Designing an antibody Fv against a Flavobacteriaceae cupin domain-containing protein

This site on a cupin domain-containing protein from Flavobacteriaceae poses a mixed chemical problem. A loop rich in amides and acids runs beside strands bearing both charged and greasy side chains, and a binder has to repay the polar groups it covers for the water they lose.

Target sequence: MKVYNFWRPIVISLIILLLFSCKSKNETKPTITTLLETSESWNGNQLPNYLKGKPEVTILKVVIPSKTKLAIHKHSVINAAVVLKGELSVITEQKDTLHIKTGDAFTEVVDTWHYGINNGNVPAELIVFYAGVEGVPNTTAKQVE

Starting Fv: VH: EVQLQQSGAELVKPGASVKLSCTASGFTFRISNIHWVKQRPEQGLEWIGRIINQINKAKYDPKFQGKATITADTSSNTAYLQLSSLTSEDTAVYYCARAGRKNYWGQGTTLTVSS VL: DIVLTQSQKFMSTSVGDRVSVTCKASQNVDNYFAWYQQKPGQSPKALIYSATYRASGVPDRFTGSGSGTDFTLTISNVQSEDLAEYFCQQSSSNVFTFGGGTKLEIK

Co-folded model of the target and the binder:
Amino acid sequence: MKVYNFWRPIVISLIILLLFSCKSKNETKPTITTLLETSESWNGNQLPNYLKGKPEVTILKVVIPSKTKLAIHKHSVINAAVVLKGELSVITEQKDTLHIKTGDAFTEVVDTWHYGINNGNVPAELIVFYAGVEGVPNTTAKQVE
Amino acid sequence: EVQLQQSGAELVKPGASVKLSCTASGFTFRISNIHWVKQRPEQGLEWIGRIINQINKAKYDPKFQGKATITADTSSNTAYLQLSSLTSEDTAVYYCARAGRKNYWGQGTTLTVSS
Amino acid sequence: DIVLTQSQKFMSTSVGDRVSVTCKASQNVDNYFAWYQQKPGQSPKALIYSATYRASGVPDRFTGSGSGTDFTLTISNVQSEDLAEYFCQQSSSNVFTFGGGTKLEIK
Repeated sequence: MKVYNFWRPIVISLIILLLFSCKSKNETKPTITTLLETSESWNGNQLPNYLKGKPEVTILKVVIPSKTKLAIHKHSVINAAVVLKGELSVITEQKDTLHIKTGDAFTEVVDTWHYGINNGNVPAELIVFYAGVEGVPNTTAKQVE
Repeated sequence: EVQLQQSGAELVKPGASVKLSCTASGFTFRISNIHWVKQRPEQGLEWIGRIINQINKAKYDPKFQGKATITADTSSNTAYLQLSSLTSEDTAVYYCARAGRKNYWGQGTTLTVSS
Repeated sequence: DIVLTQSQKFMSTSVGDRVSVTCKASQNVDNYFAWYQQKPGQSPKALIYSATYRASGVPDRFTGSGSGTDFTLTISNVQSEDLAEYFCQQSSSNVFTFGGGTKLEIK
């Protein structure tokens, strides 16, 4: 006849209590993480002052397929982005280079020719925010020669 | 709270090299830039350059190219200033600083170049 | 390099006075401009950023004004602890520069 081990129920109960305690602590408190706080673009150039005029805010979801190089362009307004998925490199004509991946945020260069390239194996997905003004284009493509 | 803790005073001989350090706390180092400034008596403040941590690239005043090398280690939140081929003109106090609205200056490192 | 000129190397004043420190830039720097205070034996401390905004903890008696090429730091109701050297600085270009400094003496 086997004697029942009295300690087994206590151990199981302690494990359950520990799991609930950890879970409760994490679920009840909001957290704030600063992804970006700057007056400069990612390459260290000063951002321009905000343009005056009637505001026109634009938010884009941009999907860049794997192994894809975008056309060279520039922005006339302050813009920022967050990478939701994948990775991207941003390169200026002066060869300043930013490498970004999931969770990274950055302020894009302004009035500076640049392009993005996804050398990764999955699509890159970004949310892009433009602090624009009505009548001012957010993006200008470089003329191909 | 923002802090920039600099390495201690250095006494070095002409022709040598020295590497000064600046350890940051109280802000996100990886997305910040750290500046280096030289101050000699009666010469005021001279901007040497900065490290742009997000792209790991230093930019310099042309007067310090070849003299100064600025680097950073984001794993230790530490920026470095290396000075080469030291002369008596390199004798100064060297500051690291975070610029902008949340600016802060380190306590300074005194470098003395003497034979 | 953008040259910043502080034509007043030394200034003398009394407690309660109003003083103005000037700085001229060799080219337009818009509002990419700052003022620093350095008390004897201390590191520089930011007073004004973006030409007109006081840094955290800076008393209301410090006021920055100007834009473009002509900038002024005004200290109203000068206090004995305002004994310091004051530097202007521009961040408009990739190469930052400082003014030569203005030493404020309190009688």

Binder residues carry H: or L: for the heavy or light chain, and target residues have no prefix. Numbering runs sequentially along each chain. All structures and binding effects here are model predictions, so experiments could disagree. Each trial is built on and compared with the working design, the best so far.

Trial 1 changes Y to I at position L:32 and N to T at position L:94, and is flagged for a large predicted affinity loss. In CDR-L1, L:Y32 rests against Q46 and hydrogen-bonds to the backbone of L47 and N49, while L:N94 only grazes N45. The variant cannot be placed reliably. Isoleucine may lack the reach needed here.

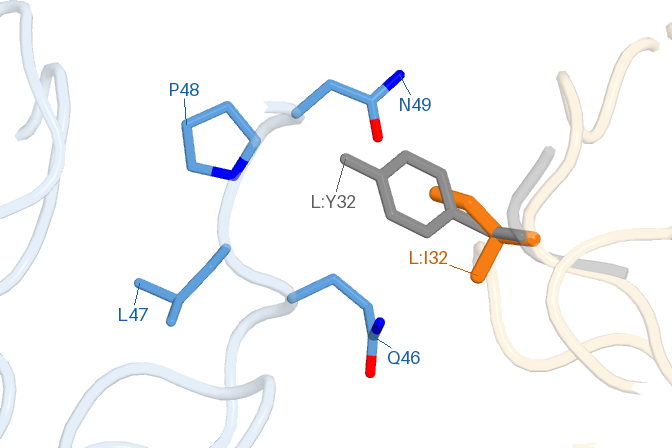
Y to I at position L:32 beside Q46, L47 and N49, with the old side chain gray, the new one orange and target residues blue. In every panel, a dashed line is a polar contact in that particular model; only those that persist from model to model count as bonds in the text.

Trial 2 changes I to V at position H:31, R to S at H:50, I to L at H:55 and N to D at L:31. Predicted binding is severely impaired. The originals respectively touch L36, bond to the G44 backbone, nestle against W42, N43 and L98, and bond to N49. No dependable complex emerges, and no single change can be blamed.

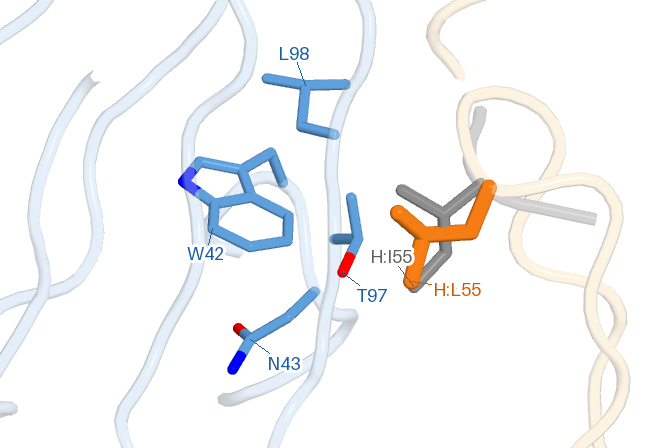
I to L at position H:55, with W42, N43, T97 and L98.

For trial 3, N to T at position L:31 and F to N at L:96, predicted binding is essentially unchanged. The hydrogen bond from L:31 to N49 fades to a light touch, and L:96 loses its faint contact with Q46. Neither contact seems essential.

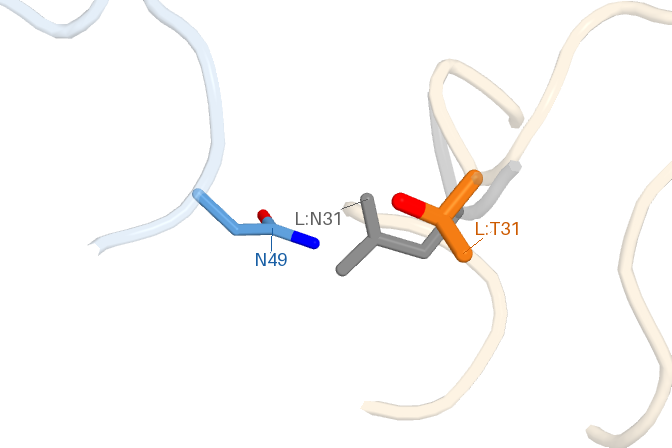
N to T at position L:31, with N49.

According to the prediction, trial 4, N to L at position L:94 and F to I at L:96, makes the binder far worse at holding the target. These CDR-L3 residues only brush N45 and Q46, so their contacts do not explain why a credible binding arrangement disappears.

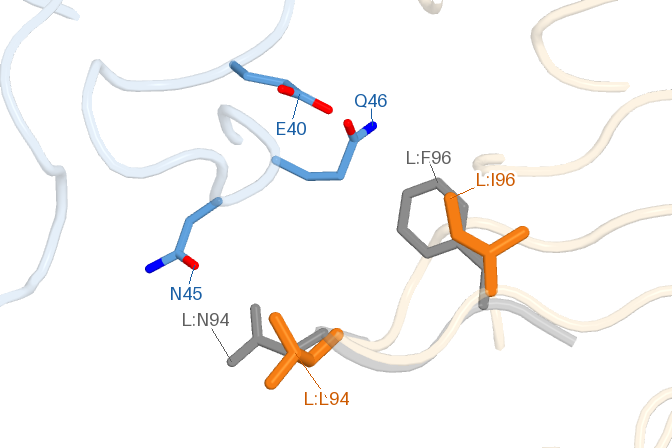
N to L at position L:94 and F to I at L:96, with E40, N45 and Q46.

Trial 5, I to L at position H:52 and Y to R at L:32, leaves predicted engagement about the same. Leucine covers N43 and G44 as isoleucine does. Arginine keeps the Q46 packing and L47 backbone bond, and trades the N49 bond for one to Q46, suggesting that a long polar side chain can replace the ring.

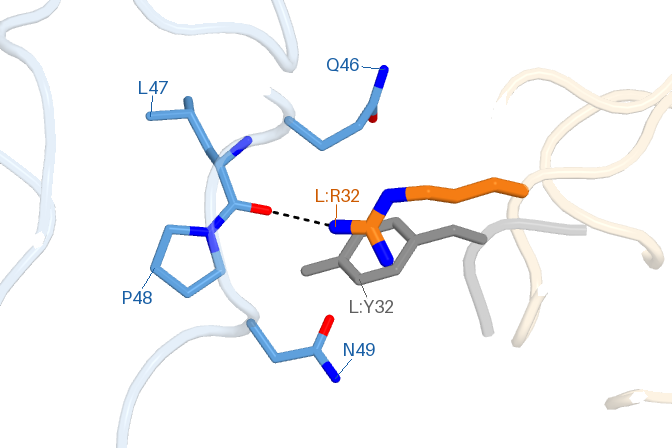
Y to R at position L:32, with Q46, L47, P48 and N49.

Modelling trial 6, I to M at position H:52, K to I at H:59, S to P at L:91 and F to Y at L:96, suggests much poorer binding. The variant has no trustworthy placement. Isoleucine cannot reproduce the salt bridge from H:K59 to D96 or its bond to the N43 backbone, one plausible cause among several.

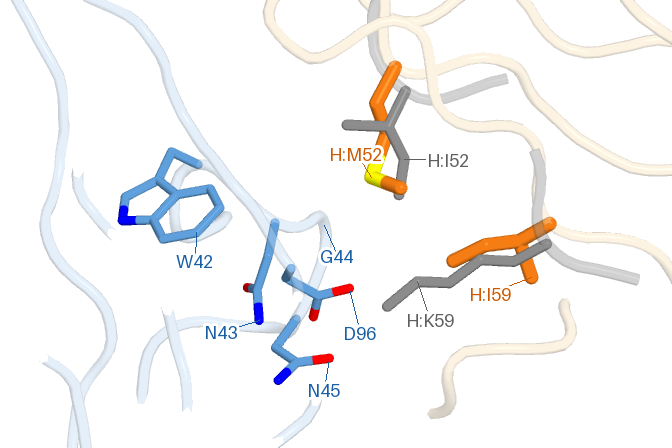
I to M at position H:52 and K to I at H:59, with N43, G44 and D96.

Trial 7 changes I to W at position H:31, I to F at H:52, R to Q at H:101 and S to K at L:91, and is flagged for a steep predicted loss. The complex is too uncertain to interpret. Larger residues might crowd L36, N43 or Q46, and glutamine lacks the charge that pairs H:R101 with E37.

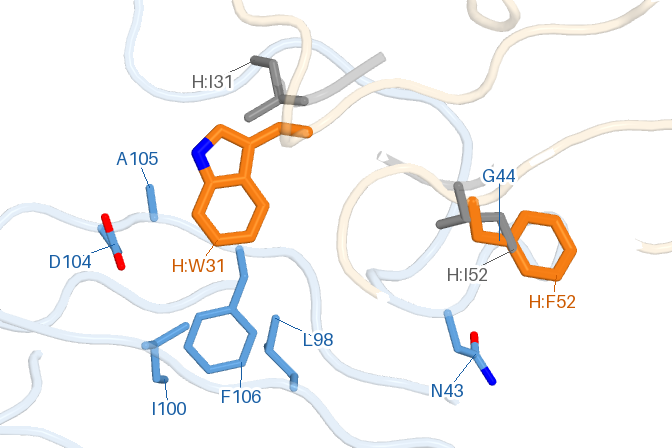
I to W at position H:31 and I to F at H:52, with N43, G44, L98 and F106.

Trial 8 changes Q to R at position H:54 and K to R at H:59, both in CDR-H2. Predicted binding is enhanced. H:R54 keeps the L98 contact and A105 backbone bond and also reaches F106. H:R59 keeps its links to D96 and N43 and adds a hydrogen bond to N45. Arginine's length and broad, donor-rich tip probably suit both spots. H:I55 gains contact with D96, while H:I31 slips off L36. This becomes the working design.

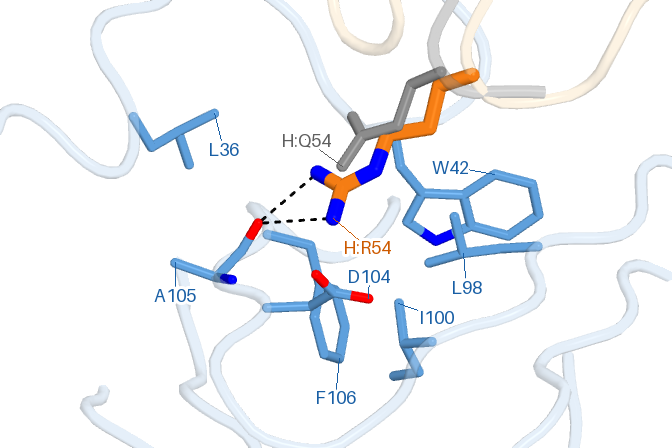
Q to R at position H:54, with L98, A105 and F106.

For trial 9, I to K at position H:31, K to R at H:57, A to L at H:99 and G to L at H:100, predicted binding increases. H:R57 retains the D96 salt bridge, lies against that residue and bonds to the Q94 backbone. In CDR-H3, H:L100 meets E40 and Q46, which glycine leaves uncovered. These additions are the likeliest contributors, since H:K31 only skims L35 and H:L99 makes no lasting contact. L:S91 gains a bond to Q46, though H:R54 leaves F106 and salt bridges from H:R30 to D104 and H:R50 to E40 lapse. All four changes are carried forward.

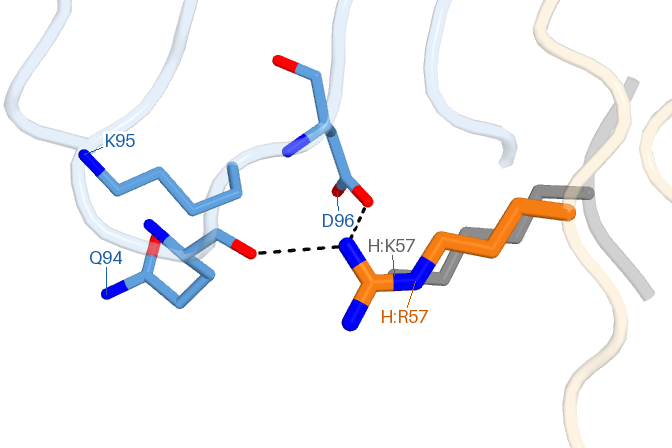
K to R at position H:57, with Q94, K95 and D96.

The prediction is that trial 10, I to V at position H:52 and L to P at H:100, makes the binder worse at holding the target. Valine still covers N43 and G44, but proline gives up E40 and Q46, the more likely cost. H:R57 also loses its Q94 bond and D96 packing.

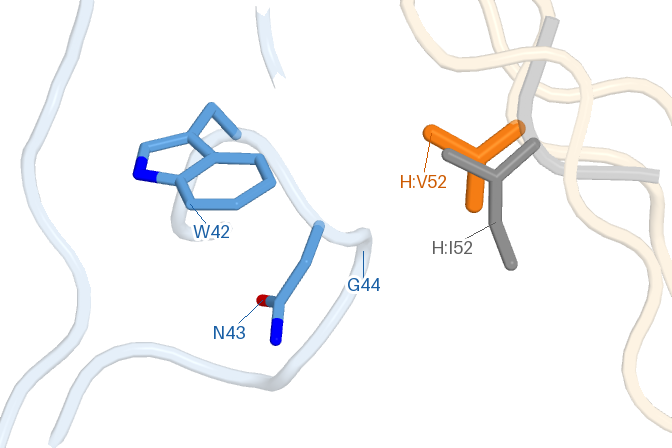
I to V at position H:52, with W42, N43 and G44.

Trial 11, Y to F at position L:32 and N to I at L:94, brings no real change in predicted engagement. Phenylalanine loses both backbone bonds but lies against Q46 and P48, so packing may be enough here. L:I94 still only grazes N45, and the bonds from H:R59 to N45 and L:S91 to Q46 drop out.

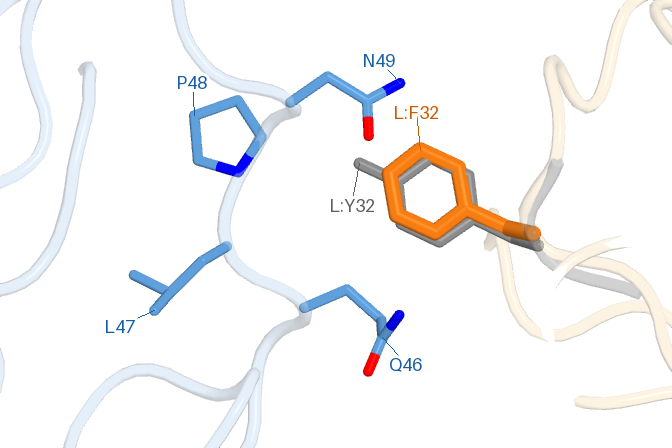
Y to F at position L:32, with Q46, L47, P48 and N49.

Modelling trial 12, R to F at position H:54, I to T at H:55, R to Y at H:101 and K to D at H:102, suggests far poorer binding. No convincing complex forms. Both positive partners of E37 are removed, one for an acid that may repel it, and threonine offers less greasy surface to W42 and L98.

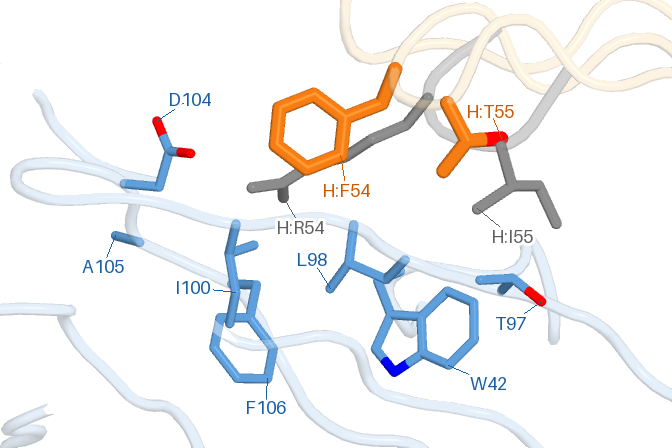
I to T at position H:55 and R to F at H:54, with W42, L98 and F106.

Trial 13, R to L at positions H:54 and H:57, is flagged for a predicted affinity loss. H:L54 sits against W42 and L98 without the A105 bond, and H:L57 loses the D96 salt bridge and Q94 bond. Greasy contact apparently cannot replace these polar links, even with H:R30 pairing with D104 again.

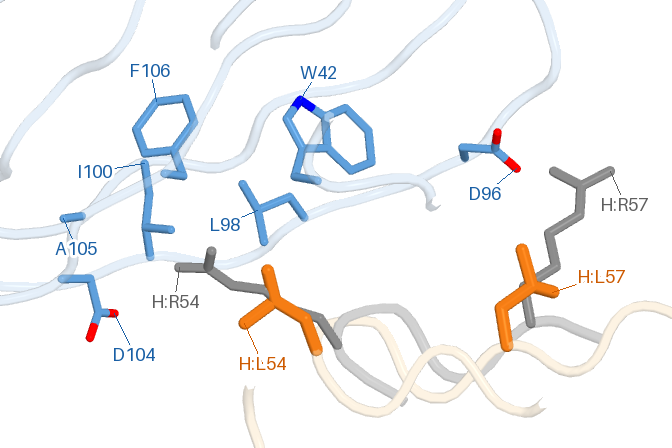
R to L at positions H:54 and H:57, with W42, D96, L98 and A105.

Trial 14 changes R to Q at position H:57 and R to V at H:59. Predicted binding is heavily impaired. Glutamine merely brushes K95 and D96, and valine makes no stable contact. Both D96 salt bridges vanish, along with bonds to Q94, N43 and N45, pointing to this region as an anchor.

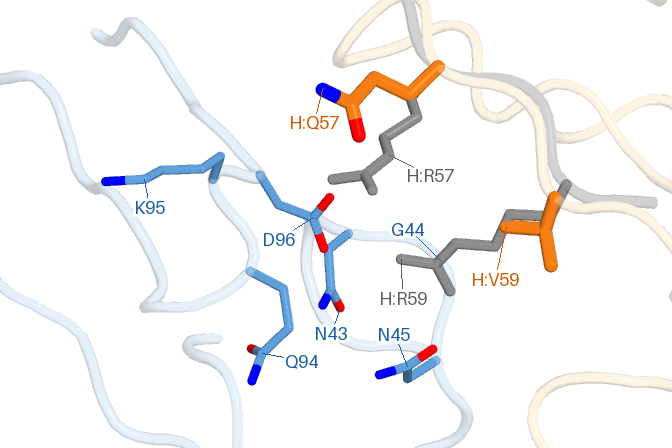
R to Q at position H:57 and R to V at H:59, with N43, N45, Q94 and D96.

For trial 15, R to K at position H:54, R to Y at H:101, Y to S at L:32 and S to R at L:91, predicted binding decreases sharply. Lysine preserves the L98 and A105 contacts, so the cause probably lies elsewhere. H:Y101 loses the E37 salt bridge, L:S32 leaves Q46 and L47, and L:R91 loses the Q46 bond. New links from H:R50 to E40 and L:N94 to N45 do not compensate.

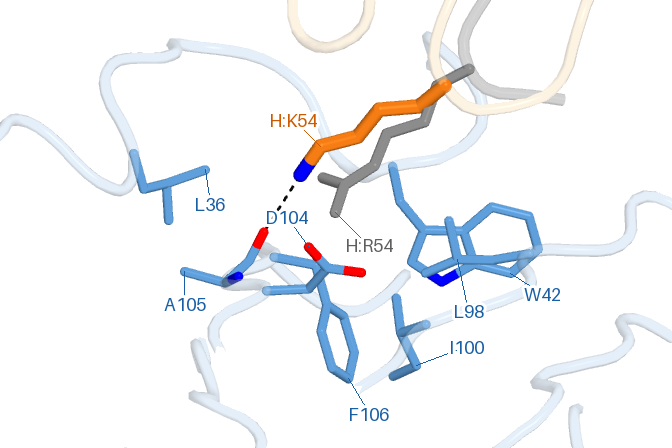
R to K at position H:54, with L98, A105 and F106.

In the prediction, trial 16, R to Y at position H:54 and R to G at H:101, leaves the binder worse at holding the target. Tyrosine keeps the A105 bond and meets W42, L98 and F106, but glycine forfeits the E37 salt bridge. That may outweigh the extra packing, as may the backbone bonds lost by H:R57 and H:R59.

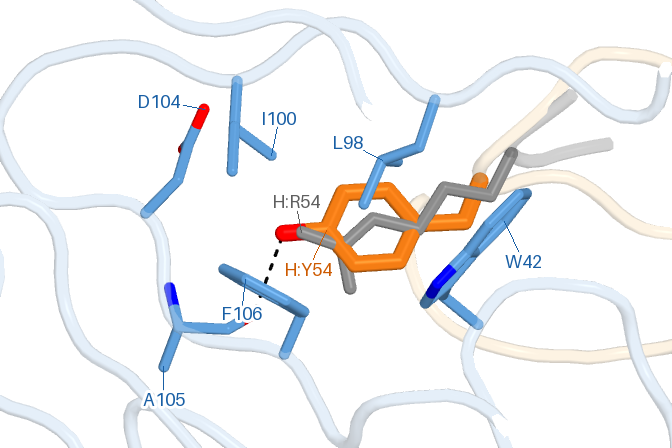
R to Y at position H:54, with W42, L98, A105 and F106.

Trial 17, A to Q at position L:55 and F to W at L:96, improves predicted engagement. L:Q55, in CDR-L2, stays clear of the target, and L:W96 only grazes Q46 where phenylalanine has no lasting contact. Hydrogen bonds appear from H:K31 to the L35 backbone and from L:D30 to N49, so the effect may be indirect. Both changes are kept.

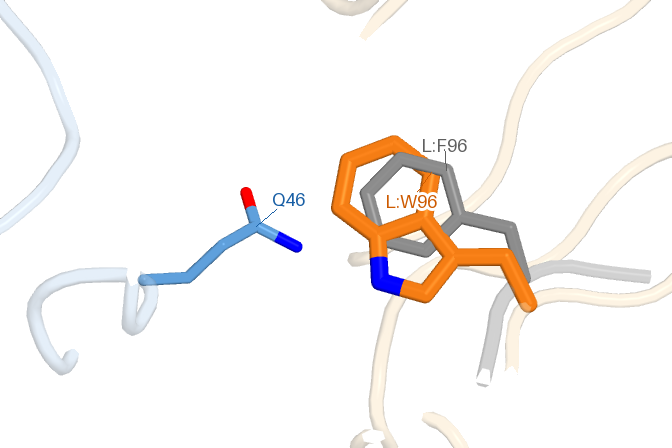
F to W at position L:96, with Q46.

The best design overall combines trials 8, 9 and 17. Its interface is modelled with confidence, and it is predicted to bind far better than the starting Fv.

Final Fv: VH: EVQLQQSGAELVKPGASVKLSCTASGFTFRKSNIHWVKQRPEQGLEWIGRIINRINRARYDPKFQGKATITADTSSNTAYLQLSSLTSEDTAVYYCARLLRKNYWGQGTTLTVSS VL: DIVLTQSQKFMSTSVGDRVSVTCKASQNVDNYFAWYQQKPGQSPKALIYSATYRQSGVPDRFTGSGSGTDFTLTISNVQSEDLAEYFCQQSSSNVWTFGGGTKLEIK

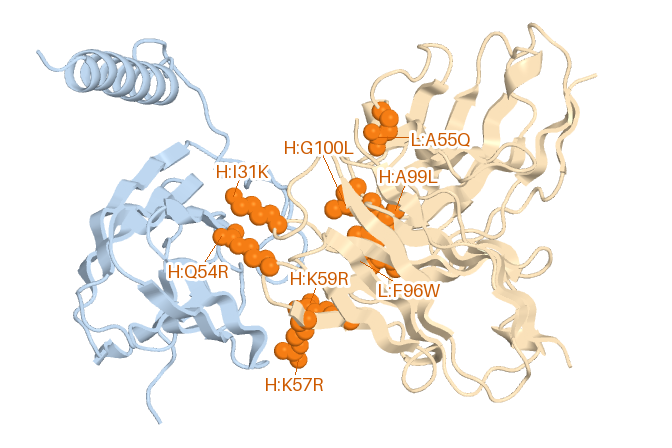
The whole final complex, with the target pale blue, the binder pale orange and side chains that differ from the start as orange spheres.

The predictions favor positive charge facing the target's acids: arginines at H:57 and H:59 for D96, and H:R101 and H:K102 for E37. They favor a long hydrogen-bond donor at H:54, crossing L98 to the A105 backbone, and medium aliphatic residues at H:52 over N43 and G44, H:55 against W42 and L98, and H:100 against E40 and Q46. L:32 suits a ring or arginine that reaches Q46, and the best design keeps a small serine at L:91 bonded to the same residue.

They disfavor neutralizing the partners of D96 or E37, shortening L:32 and placing proline at H:100. Because changes come in groups, these preferences remain inferences, and CDR-L3 deserves caution even where its contacts look faint.